Client: The target is an N-acetyltransferase from Veillonella sp., possibly just one domain, and the binder is a nanobody.

Target sequence: MLDLIITVHDEANVGEIHAYTQDNVLAGRITYVKNDAHHITIEHTYVEEAFNGQGVGGQLVKAAIEYCEANNIKITPVCPYVVHYFEKHADEVASVLYK

Starting nanobody: QVQLVESGGGSVQAGGSLRLSCAASGYTDSIRAYAWFRQAPGKGDERVAVISRRFSITNYADSVKGRFTISQDNAKNTVYLQMNSLKPEDTALYYCASISRLGRSGNYDNWGQGTQVTVSS

Here is the predicted structure of the unmutated complex.
Amino acid sequence: MLDLIITVHDEANVGEIHAYTQDNVLAGRITYVKNDAHHITIEHTYVEEAFNGQGVGGQLVKAAIEYCEANNIKITPVCPYVVHYFEKHADEVASVLYK
Amino acid sequence: QVQLVESGGGSVQAGGSLRLSCAASGYTDSIRAYAWFRQAPGKGDERVAVISRRFSITNYADSVKGRFTISQDNAKNTVYLQMNSLKPEDTALYYCASISRLGRSGNYDNWGQGTQVTVSS
């Protein structure tokens, strides 16, 4: 499992969560739109080809969940990767799933 | 259950610094995030800072950004608030809170009793 540095780039209507290696190489990112102050829609998950199969996507989703829990934000998953993750990990995501 | 106990409050002149600590005990493995809140006389609660436990993702109220720093030592189950360049309007009861994995609402479900910070001009 890579030791990734997570950064959140939150703007007025959109945002991204980035994962970097310790050498500051971008390994992946999640993009989202802000439905309101307490609701985001995750639209895309990108994992750089060089980092495929190393758990980057899963770490990005976990970081998104953690960020949202800490800030009272609920998530609508649209990105197929995140949709599948939420279906497979229902208990883990219950605190942040938008209903 | 999680218990949270704050320390480090006190009186200081404007421009000074204080460092608050919040020690967690009990079911600490369930903790997902810590936050510092404050309540000034005659005002509602304000979330001052938050830190996520695993990834240390931080967020700050605009009123303290650049002056306050939240940090954590997960080996000690302790969260800190370094408060620099203090102003009289920072006078408040400061208390920590946590979100646990078992809390489905995403709301803070554990609260400390608080430590008083008083900043004189």

How does it sit?

Consultant: Every structure and outcome here is computed, and none is measured. Numbering runs sequentially along each chain, without an antibody scheme.

The nanobody lies against a target helix and the neighbouring strand. In CDR2, Phe55 contacts the target's Ile6, Lys62, Ala63 and Glu66, while Ile57 meets Ile6, Val8 and Tyr67. The binder's Ser52 and the backbones of Arg54 and Phe55 hydrogen-bond to Glu66. Further along the helix, Glu69 forms a salt bridge with CDR1's Arg32, and Ala70 and Asn71 meet framework Arg47 and residues of CDR2 and CDR3.

Client: Is N59S, in CDR2, likely to make the binder stickier?

Consultant: Yes, it is predicted to be far stickier, and it becomes the incumbent, the best design so far. Both asparagine and serine hydrogen-bond to the target's Asn71, so that contact doesn't explain the gain. Perhaps the shorter serine makes the bond with less crowding.

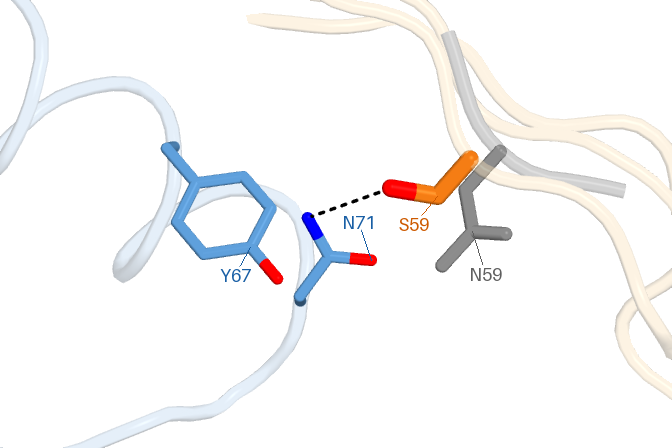
N59S beside the target's Tyr67 and Asn71, with the old side chain gray, the new one orange and target residues blue. The close-ups each come from a single predicted structure, whose polar contacts are dashed; only those that persist from model to model count as bonds in the text.

Client: Would I99G, in CDR3, be a gain or a loss?

Consultant: Neither, by prediction, so the incumbent stays. Its Ile99 rests against the target's Glu69, whereas glycine holds no lasting contact. The pose shifts, and the binder's Arg101 replaces Arg32 as the salt-bridge partner of Glu69. Other contacts come and go too, and the exchanges may cancel out.

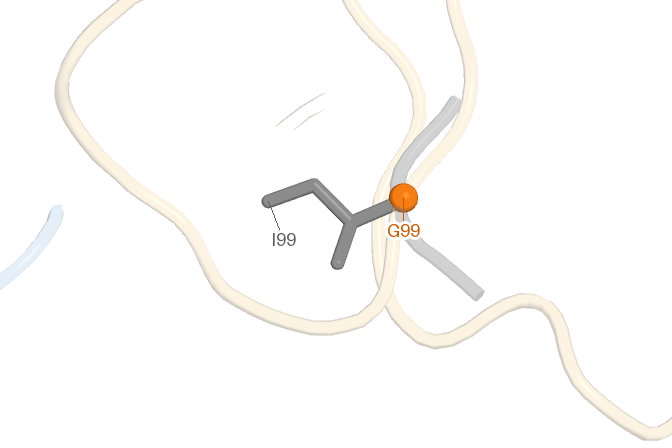
I99G, with the old binder laid onto the new pose and no target residue near enough to draw.

Client: Does pairing F55Y with S59G, both in CDR2, strengthen binding?

Consultant: No, predicted binding gets much weaker. Tyr55 keeps phenylalanine's packing partners and adds a hydrogen bond to the target's Gln59, but loses the backbone bond to Glu66. The binder's Gly59 has no hydroxyl to offer Asn71, and its Ile57 leaves Val8. Either change could be responsible.

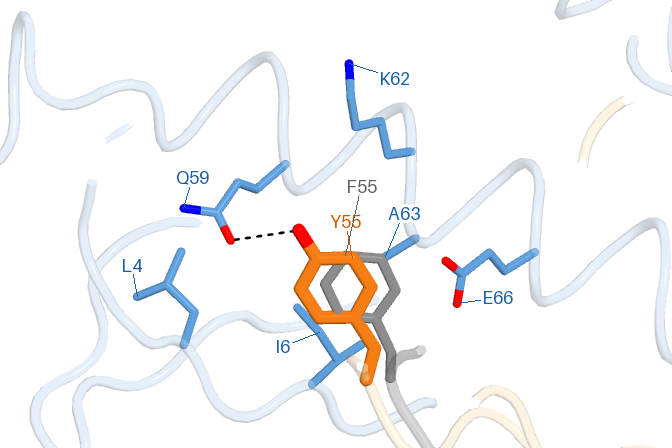
F55Y among the target's Leu4, Ile6, Gln59, Lys62, Ala63 and Glu66.

Client: Is F55L alone likely to make it stickier?

Consultant: No, it is expected to be far less sticky. The model finds no reliable placement for this variant, so there are no new contacts to read. Leucine is hydrophobic too, but its branched side chain may be a poor substitute for a flat ring spanning the target's Ile6 and the helix.

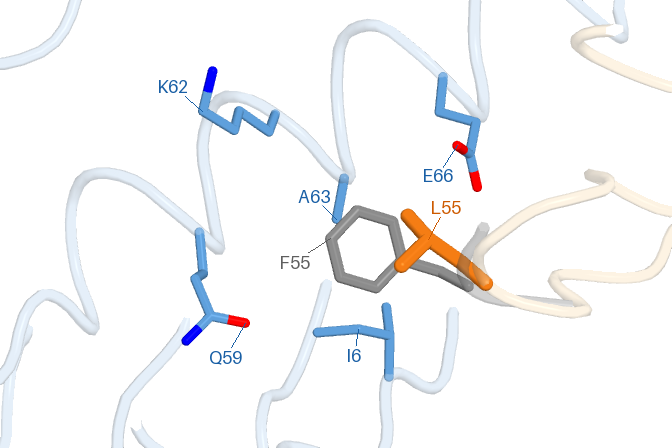
F55L laid onto the earlier pose, near the target's Ile6, Gln59, Lys62, Ala63 and Glu66.

Client: Would R32N in CDR1 with S52H in CDR2 be a gain or a loss?

Consultant: A large predicted loss, with no dependable pose. Asparagine lacks the charge and reach that Arg32 brings to the target's Glu69, and histidine puts a ring where little Ser52 bonds to Glu66. Both are plausible causes, and this step can't separate them.

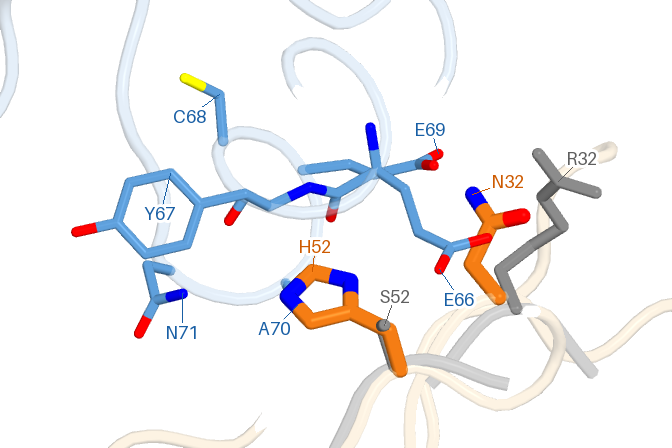
S52H and R32N laid onto the earlier pose, beside the target's stretch from Glu66 to Asn71.

Client: Does V50R, in CDR2, strengthen binding?

Consultant: No, computed binding is far weaker. The incumbent's Val50 lies against the target's Ala70, and with arginine the binding position becomes uncertain. A long, charged side chain probably finds neither room nor a partner opposite alanine's methyl group.

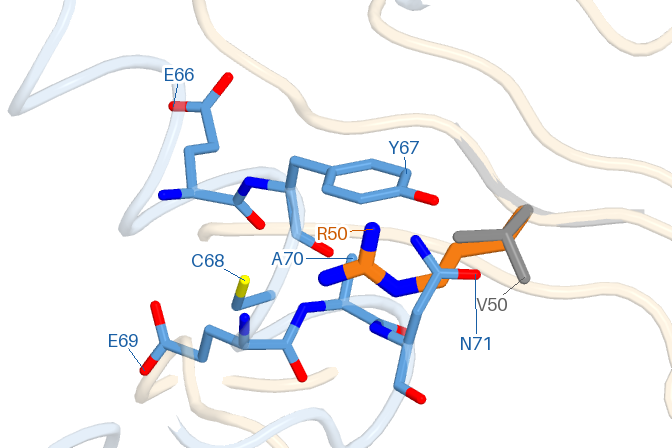
V50R laid onto the earlier pose, facing the target's residues Glu66 through Asn71.

Client: Is Y108T, in CDR3, likely to make it stickier?

Consultant: No, it is likely less sticky. Tyr108 hydrogen-bonds to the backbone of the target's Ala70, while threonine makes no consistent contact. Both carry a hydroxyl, so the ring probably supplies the reach needed to deliver it.

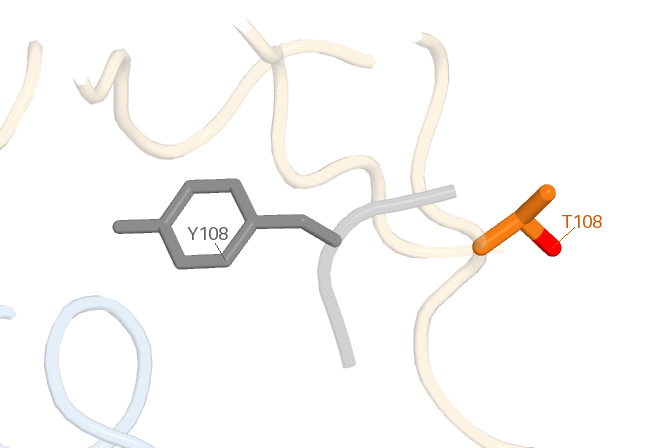
Y108T, with the old binder laid onto the new pose and no target residue within drawing distance.

Client: Would F55M be a gain or a loss?

Consultant: A loss, as modelled. Methionine retains the target's Lys62, Ala63 and Glu66, including the backbone bond, but misses Ile6. The binder's Ile57 also loses Val8, Val50 loses Ala70, and Arg54 loses its backbone bond to Glu66. I infer that the flexible chain covers the helix but bridges to the strand less well than phenylalanine.

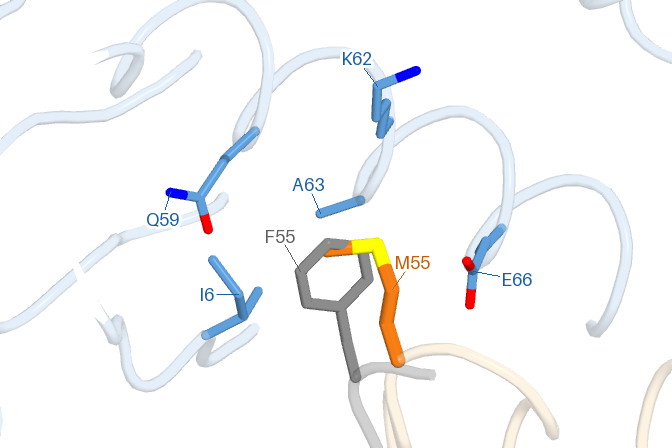
F55M with the target's Ile6, Gln59, Lys62, Ala63 and Glu66.

Client: Does A33Q in CDR1 together with I99F strengthen binding?

Consultant: No, it is predicted to weaken greatly, and no trustworthy pose emerges. In the incumbent, Ala33 touches the target's Ala70 and Ile99 touches Glu69. Both replacements are bulkier and might crowd the helix, though neither can be singled out.

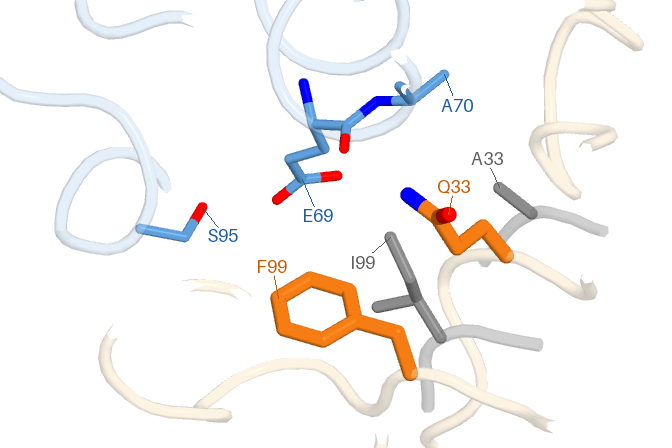
I99F and A33Q near the target's Glu69, Ala70 and Ser95.

Client: Is S52N likely to make it stickier?

Consultant: No, it comes out less sticky in the prediction. Asparagine still hydrogen-bonds to the target's Glu66, but lacks serine's close packing. The binder's Arg54 and Phe55 both lose their backbone bonds to that glutamate, and a new salt bridge from Arg54 apparently doesn't compensate. The longer amide may disturb how the loop cradles Glu66.

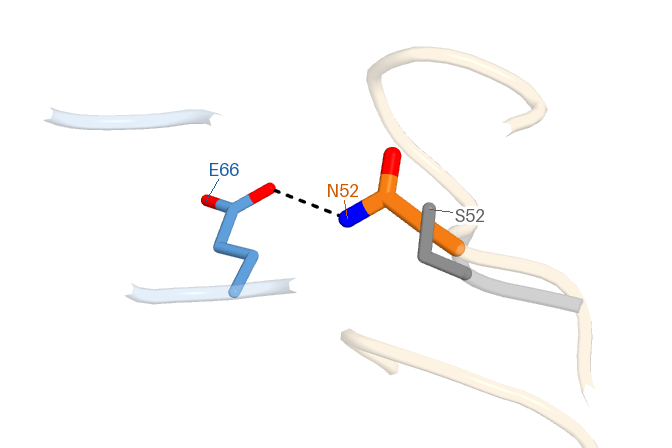
S52N beside the target's Glu66.

Client: Would S52T be a gain or a loss?

Consultant: A predicted gain, and it is carried forward with N59S as the new incumbent. Threonine bonds to and nestles against the target's Glu66 just as serine does, so the contacts show no clear cause. It keeps the hydroxyl at the same reach, and its extra methyl may fill space or steady the loop.

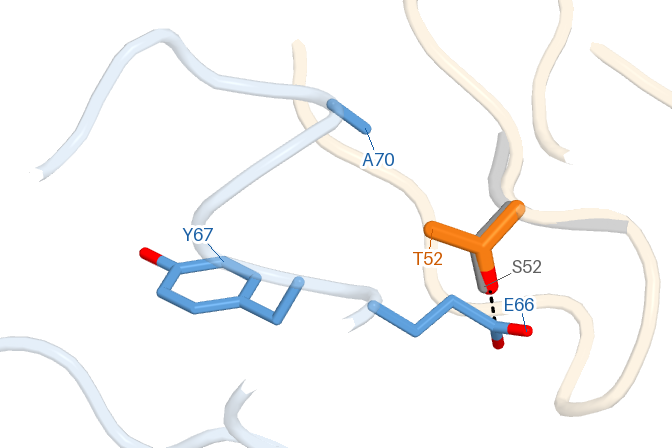
S52T with the target's Glu66, Tyr67 and Ala70.

Client: Does V50L strengthen binding?

Consultant: No, modelled binding gets much weaker. Although larger than valine, leucine only grazes the target's Ala70, and the pose shifts. The binder's Arg47 loses its bond to the Ala70 backbone and its packing against Asn71, and Arg54's backbone lets go of Glu66. As with arginine, extra length here seems hard to accommodate.

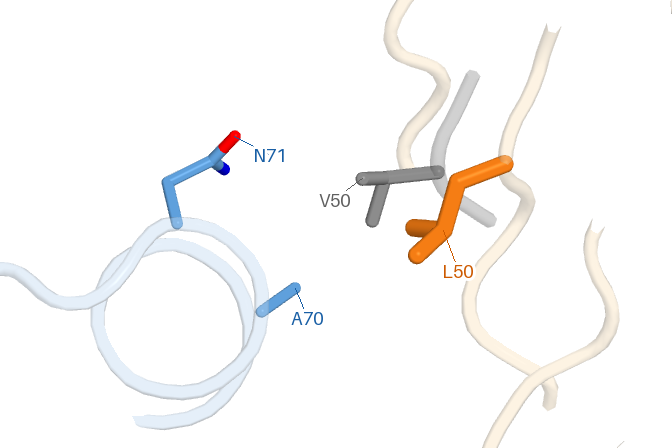
V50L facing the target's Ala70 and Asn71.

Client: Is R32Y likely to make it stickier?

Consultant: No, it is expected to be much less sticky. Tyrosine leans against the target's Glu69 but cannot replace the salt bridge. The binder's Arg47 and Val50 also lose packing against Asn71 and Ala70, respectively. This suggests that Glu69 wants a positive partner, which it keeps even in the shifted I99G pose.

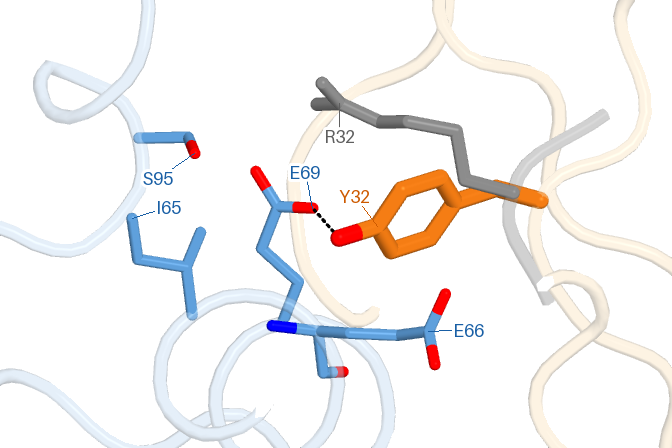
R32Y near the target's Ile65, Glu66, Glu69 and Ser95.

Client: Would R54Y in CDR2 with I99L be a gain or a loss?

Consultant: A computed gain, and both changes join the incumbent. Arg54 puts a positive charge near the target's Lys62; tyrosine removes it and keeps the backbone bond to Glu66. Leu99 rests against Glu69 as isoleucine does. Relief of repulsion is a reasonable guess, but neither change is tested alone.

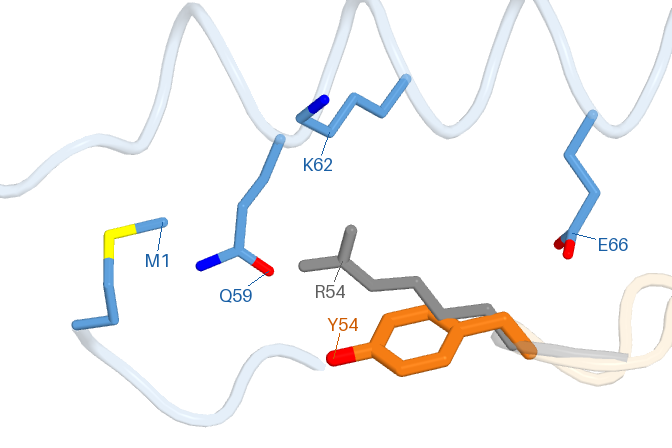
R54Y with the target's Met1, Gln59, Lys62 and Glu66.

Client: Does A33Q combined with V50I strengthen binding?

Consultant: No, predicted binding falls sharply, so the incumbent stands. Ile50 presses on the target's Ala70, which Val50 only brushes in this incumbent, but Gln33 has little of Ala33's contact there. The binder's Ser105 gains a bond to the Glu69 backbone, while Arg47 loses its hold on both Ala70 and Asn71. Added bulk may pry that region apart, though the blame can't be divided.

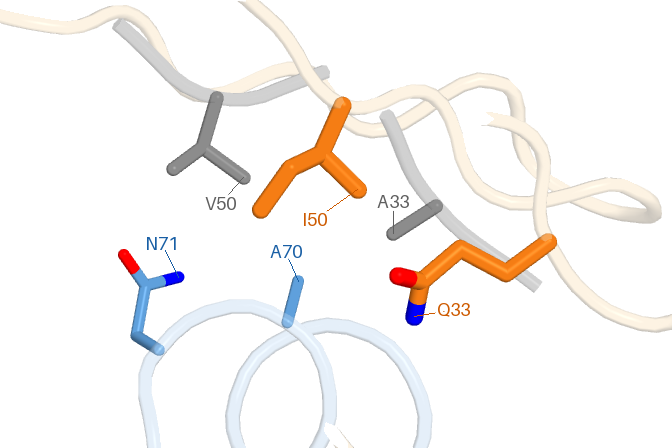
V50I and A33Q beside the target's Ala70 and Asn71.

Client: Is T52D likely to make it stickier?

Consultant: No, it is predicted to be far less sticky, and the model cannot place it with confidence. Aspartate swaps the hydroxyl that bonds to the target's Glu66 for a carboxylate, which would probably repel it.

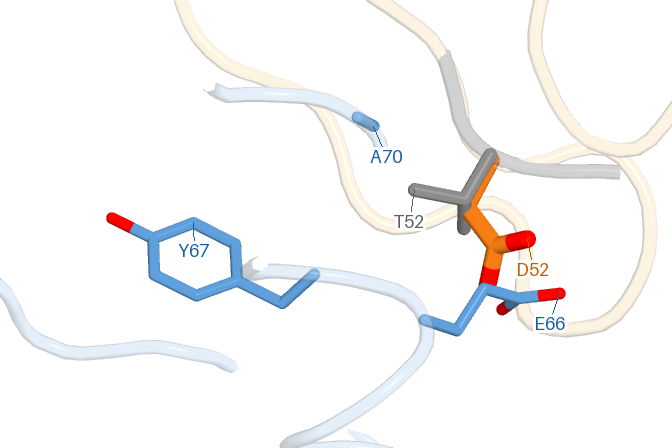
T52D laid onto the earlier pose, by the target's Glu66, Tyr67 and Ala70.

Client: Which design is best overall?

Consultant: The one carrying N59S, S52T, R54Y and I99L. It is predicted to bind far better than the start, with a confidently modelled interface.

Final nanobody: QVQLVESGGGSVQAGGSLRLSCAASGYTDSIRAYAWFRQAPGKGDERVAVITRYFSITSYADSVKGRFTISQDNAKNTVYLQMNSLKPEDTALYYCASLSRLGRSGNYDNWGQGTQVTVSS

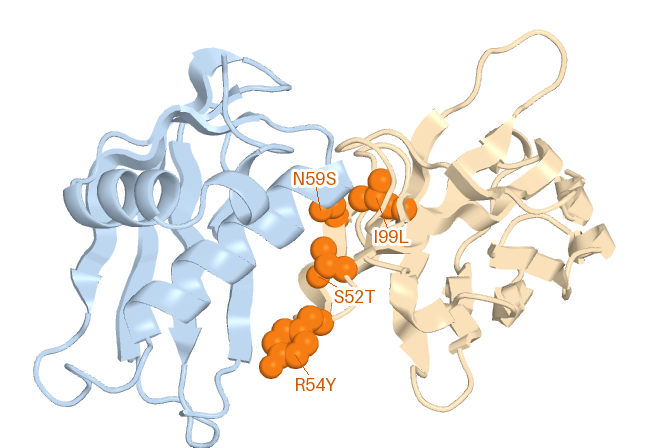
The whole final complex, with the target pale blue, the binder pale orange and side chains that differ from the start as orange spheres.

Client: What does this target want from a binder?

Consultant: The predictions favor a close fit along the helix from Lys62 to Asn71. On the binder, that means phenylalanine at 55 and isoleucine at 57 covering the hydrophobic patch between helix and strand. It means a small hydroxyl side chain at 52, preferably threonine, joining the backbones of 54 and 55 around the target's Glu66. Serine at 59 suits Asn71, and arginine at 32 suits Glu69.

Around the target's Ala70, they favor compact Ala33 and Val50, with Arg47 and Tyr108 reaching its backbone. Tyr54 and Leu99 are favored as a pair, although position 99 also tolerates glycine.

They disfavor leucine or methionine at 55, an amide or acid at 52, longer side chains at 50, and losing the charge at 32 or the reach at 108. Glutamine at 33 is suspect, though it only appears alongside other changes. Throughout, a new contact is a poor bargain if it comes with losing the hydrogen bonds to Glu66, Ala70 or Asn71.